# Reading the interface between a minibinder and a fungal LysM protein

The starting design is a helical minibinder of 69 residues that rests two of its helices against a LysM domain-containing protein from Drepanopeziza brunnea f. sp. 'multigermtubi'. All structures and binding outcomes here are computed predictions, not measurements.

Target sequence: MRFNNNLFLLASFLGAATAFRRTCRPATAKDGTGFYTMTKSDQWDTIAADFCVSVEELAGMNPRDFGKPGDVFKVPCKVRKRDCARIANSAYGYYTVANGDNLQAIGNDFCSDVDTIKWLNPDIKSDSVAPGKVVKVFCNWN

Starting binder: QKINFSEKDKQLIKLFFDFADFLEKKLKGLSAREKRRKLKRHARNLARASSSRELRRELKKLVKKIPFQ

In silico complex, binder last:
Amino acid sequence: MRFNNNLFLLASFLGAATAFRRTCRPATAKDGTGFYTMTKSDQWDTIAADFCVSVEELAGMNPRDFGKPGDVFKVPCKVRKRDCARIANSAYGYYTVANGDNLQAIGNDFCSDVDTIKWLNPDIKSDSVAPGKVVKVFCNWN
Amino acid sequence: QKINFSEKDKQLIKLFFDFADFLEKKLKGLSAREKRRKLKRHARNLARASSSRELRRELKKLVKKIPFQ
């Protein structure tokens, strides 16, 4: 039998680039902020999307003009582990539900909420979802 | 100024209005203010799928204009 097809197949499916959520170094005060170091493949808008803020909000946290690889700037530094496979030229992508997931946690990681997840996935009638289900989510950081 | 939106951006605008309609029709227990907060969040996420700054500005204006009850 083919193995657990949700985690491993997504990682190896058609050699698709795995999208990883950006990480940040939490501020010592543990106030929900932290620091991110820009890479050469980053763009301001995809960084903002990954940290669930607008470009304007991110600029407001960083009044200096940043935008070069190696620049360090302040972000809302919350742990987000879930990532998605982006649909080309779309605001959306696909996420495969993992063991222990719930719609609230999925919604939070994808810069949304339960209502948004249900709107994107009309076949979801309750607040529970089974591991292995593929759900449409916001996915505009990759 | 009047901007011709791409077909992709026109679809993002349609998704914006579809979500606004969802908020009004399906989430009756929310106040108008909470519906507008959800619409604003959704609009930001739609805008991030586009390279057009004009789309971002347009959706921001439209968030303010939706007549929630």
């Amino acid at each position: 039998m083919r193995f657990n097809n949700n985690l491993f197949l997504l990682a190896s499916f058609l050699g698709a680039a795995t999208a990883f959520r950006r990480t940040c170094r939490p501020a010592t005060a543990k106030d929900g902020t932290g620091f991110y170091t820009m890479t050469k493949s980053d763009q301001w808008d995809t960084i903002a999307a990954d940290f669930c803020v607008s470009v304007e909000e991110l600029a407001g946290m960083n009044p200096r003009d940043f935008g070069k690889p190696g620049d360090v700037f302040k972000v809302p530094c919350k742990v987000r582990k879930r990532d998605c496979a982006r649909i080309a030229n779309s605001a959306y992508g696909y996420y495969t539900v993992a063991n222990g997931d719930n719609l609230q946690a999925i919604g939070n990681d994808f810069c949304s909420d339960v209502d948004t997840i249900k709107w994107l996935n009309p076949d979801i009638k309750s607040d529970s979802v089974a591991p292995g289900k593929v759900v449409k989510v916001f996915c505009n950081w990759n | 100024q009047k901007i011709n939106f791409s077909e992709k951006d026109k679809q993002l605008i349609k998704l914006f209005f579809d979500f606004a309609d969802f908020l009004e029709k399906k989430l009756k227990g929310l106040s108008a203010r909470e519906k507008r907060r959800k619409l604003k969040r959704h609009a930001r996420n739609l805008a991030r799928a586009s390279s057009s700054r004009e789309l971002r500005r347009e959706l921001k204006k439209l968030v303010k204009k939706i007549p929630f009850q």

On helix 1 of the binder, L15 meets target Y92, while F19 and F22 lie against target W119. On helix 2, K38 forms salt bridges with target D113 and D115, H42 touches target W119 and F138, and R41, N45 and R48 hydrogen-bond to the backbone of target loops.

Each mutant is made from the parent sequence, meaning the best design so far, and compared with it. Substitutions always refer to the binder.

## The two contact helices and their connecting loop

The first mutant is K8->R + N45->R + A49->M. In the parent sequence, K8 touches target N89 and binder A49 touches target A91, while N45 rests on target F138 and hydrogen-bonds with target C111 and N140. The mutant ranks far worse. It has no reliable placement on the target, but one plausible cause is crowding by the longer side chains on helix 2.

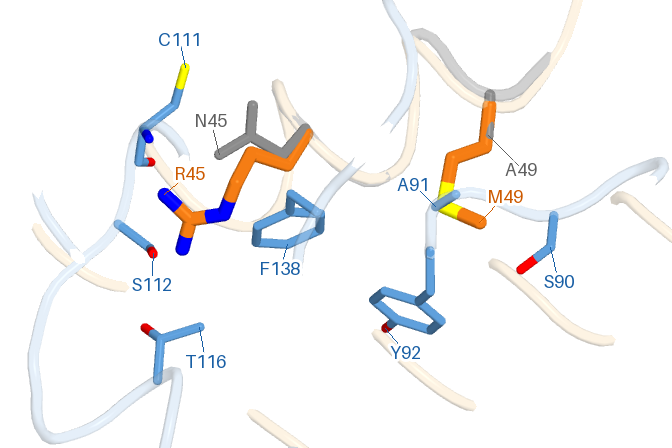
N45->R and A49->M are overlaid on the parent pose near target A91, C111 and F138, with old side chains gray, new ones orange and target residues blue. In every panel, a dashed line is a polar contact in that particular model; some don't hold up in repeat predictions, and the text doesn't count them.

K8->L + L27->M changes the helix 1 contact with target N89 and the loop contact with target D115. The result is a large predicted loss. No dependable bound structure emerges to explain it or to separate the two substitutions.

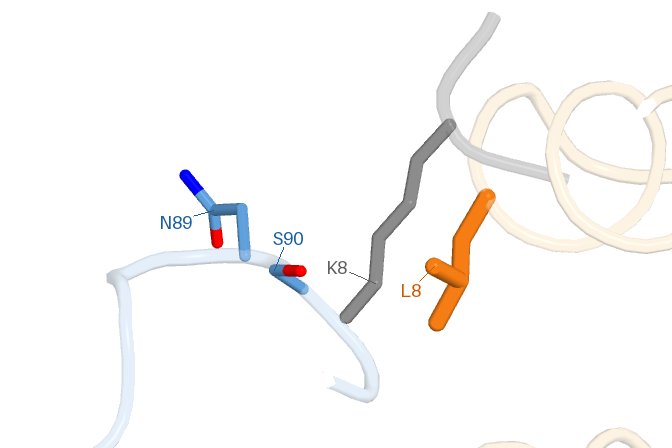
K8->L is shown beside target N89 and S90.

Q11->K + G29->K places lysines in helix 1 and the loop, at positions with no lasting target contact. This mutant scores below the parent sequence. Its position on the target is uncertain, and the contacts offer no explanation.

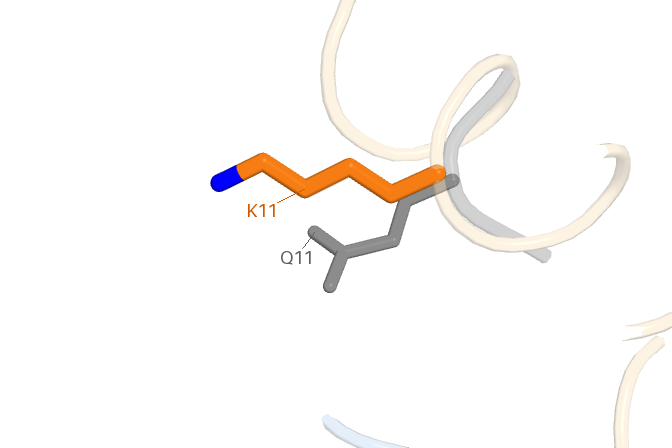
Q11->K is shown with no target residue close enough to draw.

In D18->H + R41->K + R44->P, the original D18 only grazes target W119, R41 hydrogen-bonds to the backbone of target C111 and S112, and R44 touches target S54 and pairs with target E57. The modelled interface deteriorates sharply, leaving no clear binding mode. Proline may distort helix 2 as well as remove the salt bridge, although its effect is not isolated.

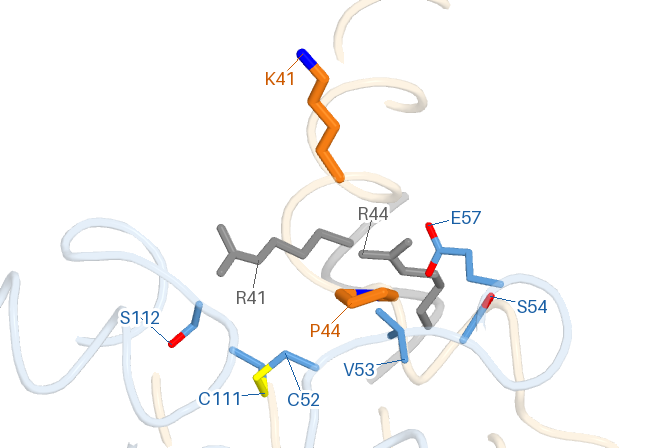
R41->K and R44->P are overlaid on the parent pose near target S54, E57, C111 and S112.

N45->L + R48->F + A49->S alters helix 2 where N45 and R48 bond to the backbone of target C111 and V53, respectively, and binder A49 meets target A91. The combination is predicted to destabilize the complex greatly. The new geometry is unresolved, but neither leucine nor phenylalanine has a side chain able to make those hydrogen bonds.

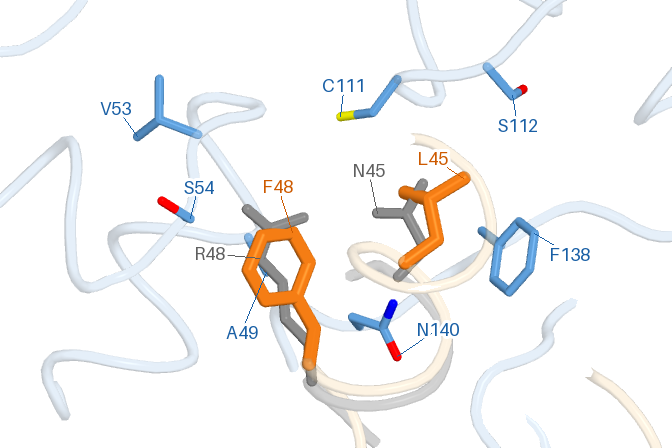
R48->F and N45->L appear with target A49, V53, C111, F138 and N140.

F19->Y + L27->M adds a hydroxyl to the ring that meets target W119 and changes the loop residue beside target D115. It scores far below the parent sequence and cannot be placed with confidence. Burying a hydroxyl without a partner could be costly, though the methionine may also contribute.

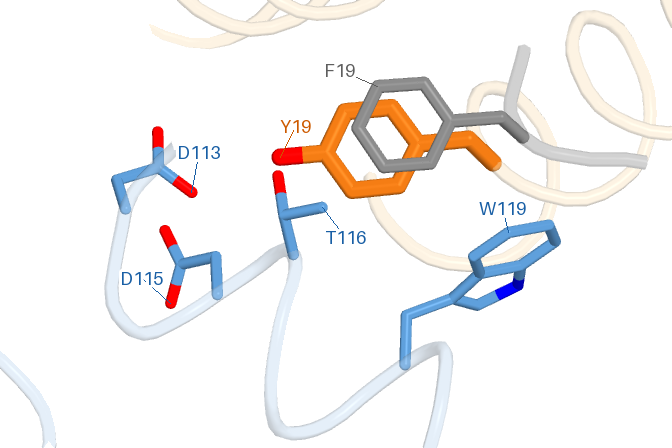
F19->Y is shown with target D113, D115, T116 and W119.

R41->K + H42->A changes neighbours on helix 2, one bonded to the backbone of target C111 and S112, the other lying against target W119 and F138. A large predicted loss follows, with no settled pose. Lysine offers fewer hydrogen-bonding arrangements than arginine, and alanine cannot fill the space of a ring, so both contacts may suffer.

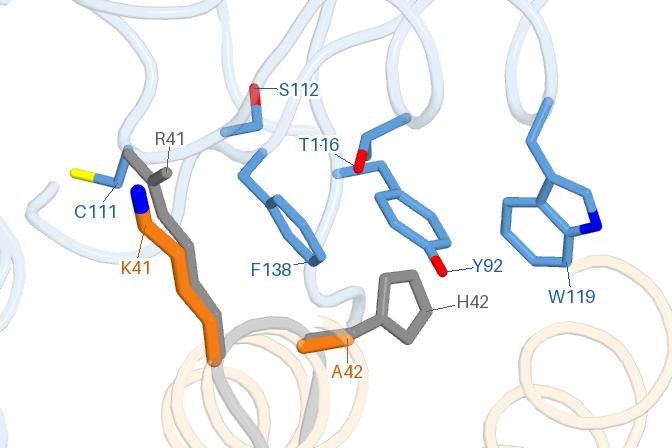
R41->K and H42->A are overlaid on the parent pose near target C111, S112, W119 and F138.

F22->K + R41->Q + L46->P involves both helices. F22 lies on target D115 and W119, R41 holds target C111 and S112, and L46 brushes target A91, Y92 and F138. The mutant ranks much worse, and its contacts cannot be assigned. Losing an aromatic contact and putting proline inside a helix are both reasonable suspects.

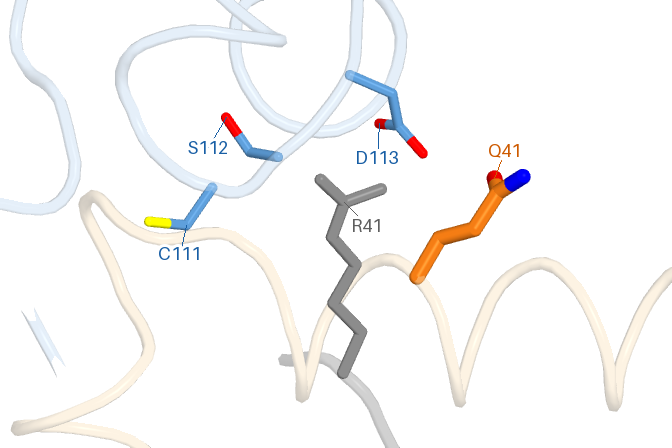
R41->Q is overlaid on the parent pose beside target C111, S112 and D113.

L15->I + I66->S replaces the leucine against target Y92 and a residue near the binder's C terminus that has no regular target partner. The modelled interface deteriorates badly, with no trustworthy pose. Isoleucine branches closer to the backbone and may fit differently, while serine might weaken the binder's own packing.

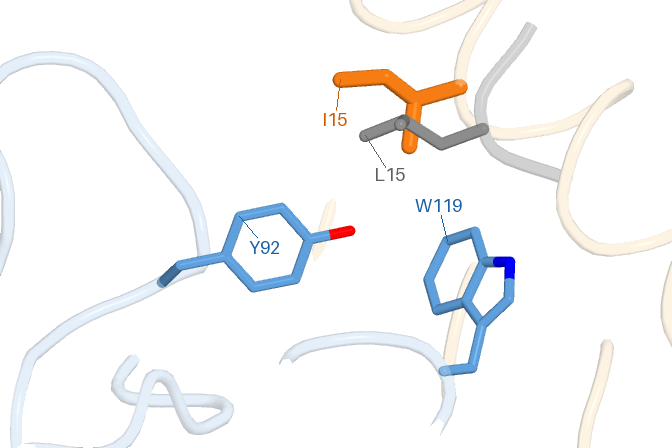
L15->I appears with target Y92 and W119.

## Along helix 2

H42->W + A49->Q enlarges the residue against target W119 and F138 and the one against target A91. The pair is predicted to destabilize the complex strongly. Without a credible bound model, crowding is only a possible explanation.

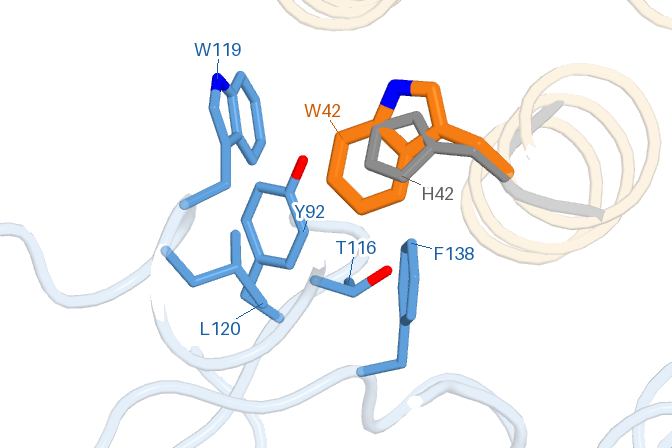
H42->W is overlaid on the parent pose among target Y92, T116, W119 and F138.

N45->W + L46->I replaces the asparagine bonded to target C111 and N140, along with the leucine that skims target A91, Y92 and F138. This mutant scores far below the parent sequence and finds no definite placement. Tryptophan is probably too large to reproduce asparagine's close approach to the target backbone.

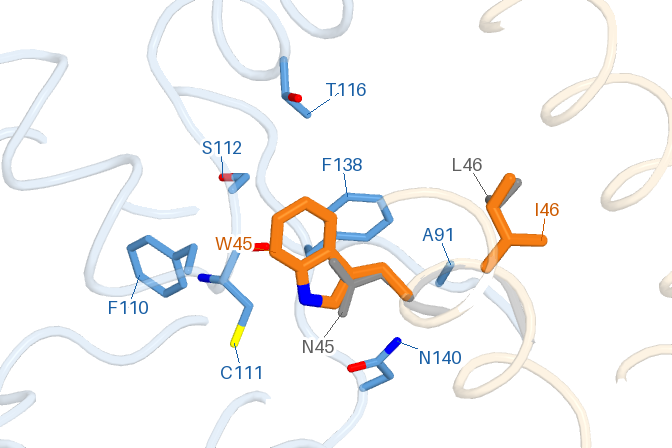
N45->W and L46->I are overlaid on the parent pose near target A91, C111, F138 and N140.

In K8->H + F19->Y + R48->K, the old K8 touches target N89, F19 touches target W119, and R48 lies across target A49, V53 and N140. The predicted loss is large, and the bound arrangement is unclear. Lysine keeps arginine's charge but may miss its hydrogen bond to target V53; the other substitutions could matter just as much.

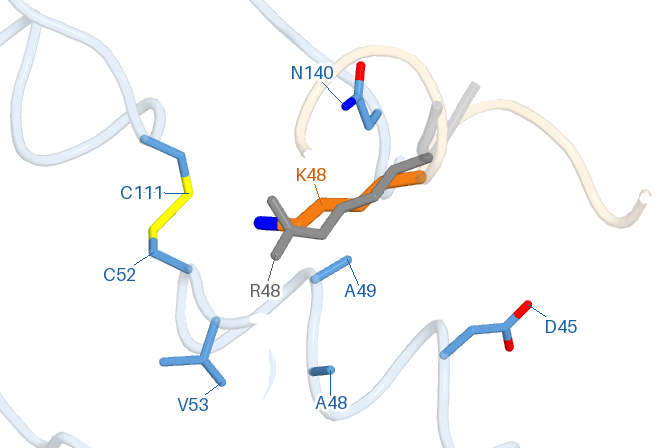
R48->K is shown with target D45, A49, V53 and N140.

R44->E + A49->M reverses the charge of the residue paired with target E57 and lengthens the one touching target A91. It ranks worse than the parent sequence. Repulsion between the two glutamates is a natural inference, though no firm pose confirms it.

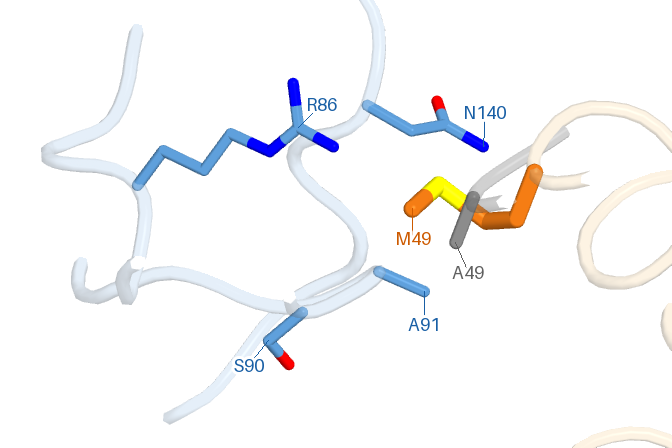
Binder A49->M appears beside target R86, S90, A91 and N140.

R48->Y + A49->G replaces the arginine bonded to target V53 and removes the methyl group against target A91. The modelled interface deteriorates. Y48 lies on target A49, N140 and W141, with a backbone hydrogen bond to N140, and binder N45 gains a bond to target W141. However, the bond to target V53 is gone, G49 has no lasting contact, binder R44 leaves target S54, and binder R41 sits near the like charge of target K78. These costs appear to outweigh the additions.

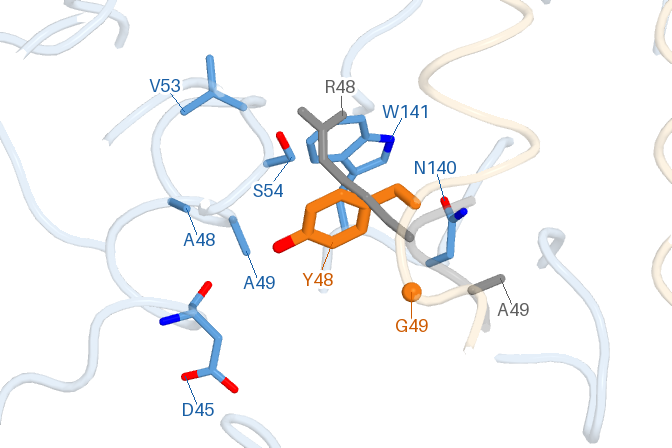
R48->Y and A49->G are shown with target A49, V53, N140 and W141.

## Around the target's aromatic residues

K8->L + L15->D + L27->M changes the residues touching target N89, Y92 and D115, respectively. The mutant scores far above the parent sequence, and all three substitutions are carried forward.

L8 and M27 keep their predecessors' partners, while D15 hydrogen-bonds to target Y92 and rests against target W119. Binder D18, F22 and L46 also gain packing against target W119, K118 and F138, respectively. Since K8->L + L27->M alone gives a large predicted loss, L15->D makes the difference in this background. The likely lesson is that tyrosine offers a polar hydroxyl as well as a ring, and a carboxylate can accept a hydrogen bond from it where leucine and isoleucine cannot.

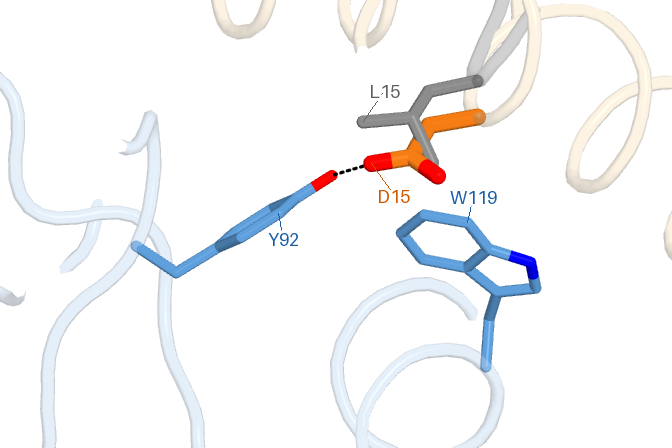
L15->D is shown with target Y92 and W119.

L8->N + M27->K + N45->V alters the contacts with target N89 and D115, plus the asparagine bonded to target C111 and N140. It ranks far worse than the new parent sequence. K27 and binder R41 gain salt bridges to target D115 and D113, respectively, but N8 loses its contact. V45 still touches target F138, now without either hydrogen bond. Added charge pairs apparently fail to make up for these losses.

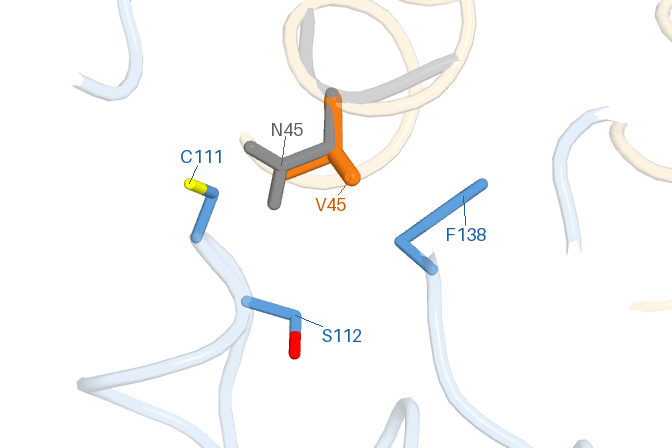
N45->V is shown near target C111, S112 and F138, with the parent binder overlaid on the new pose.

H42->Y + A49->Y puts tyrosines where histidine meets target W119 and F138 and alanine meets target A91. The outcome is a large predicted loss. Y42 adds contact with target T116 and a hydrogen bond to target W119, and Y49 reaches target R86 and S90. Meanwhile, binder D15 loses its packing on target W119, and binder F22 leaves target D115 and K118. The larger rings may gain their local contacts at the expense of helix 1.

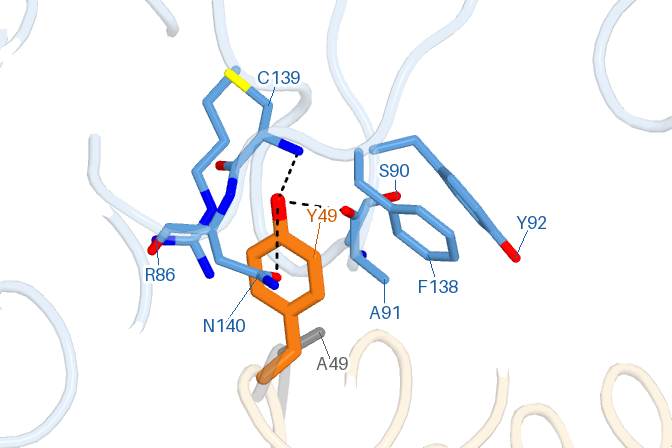
Binder A49->Y appears with target R86, S90, A91 and Y92.

## The periphery of the interface

K40->A + Q69->N changes a helix 2 residue and the C-terminal residue, neither in regular contact with the target. The pair is predicted to stabilize the complex, and both substitutions are kept. Neither new residue engages the target. Elsewhere, binder K60 gains a salt bridge to target E56, while binder F22 leaves target K118 and binder R48 loses its bond to target V53. Alanine may favor the helix, but the contacts do not clearly explain the gain.

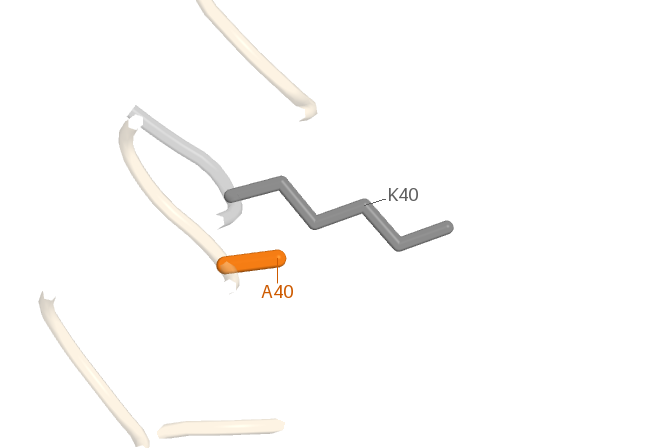
K40->A is shown with no target residue within drawing range.

## The whole interface

The best design overall carries K8->L + L15->D + L27->M + K40->A + Q69->N. It ranks far better than the starting design, and its interface is modelled with confidence.

Final binder: QKINFSELDKQLIKDFFDFADFLEKKMKGLSAREKRRKLARHARNLARASSSRELRRELKKLVKKIPFN

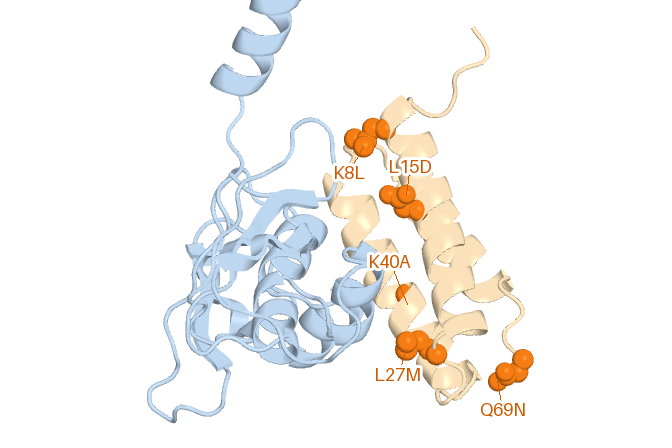
The final complex shows the target in pale blue and the binder in pale orange, with side chains that differ from the start as orange spheres.

On helix 1, the predictions favor a short hydrogen-bond acceptor, aspartate, at position 15 facing target Y92. Binder D18 and the aromatic F19 and F22 join it around target W119. L8 and M27 accompany this arrangement, with no evidence that they help alone.

On helix 2, the favored design keeps positive K38 against target D113 and D115, and the hydrogen-bond donors R41 and N45 against the target backbone around C111. Binder H42 and L46 cover target F138, R44 meets target S54, R48 lies along target A49 and N140, and a small alanine at position 49 fits against target A91. From helix 3, basic R56 and K60 pair with target D45 and E56.

The predictions argue against proline in helix 2, larger side chains at binder positions 42 and 49, and replacing R41, N45 or R48, although these cautions all come from combined substitutions. They favor well-placed polar groups and helices that sit together on the target over bulk that merely adds local contacts.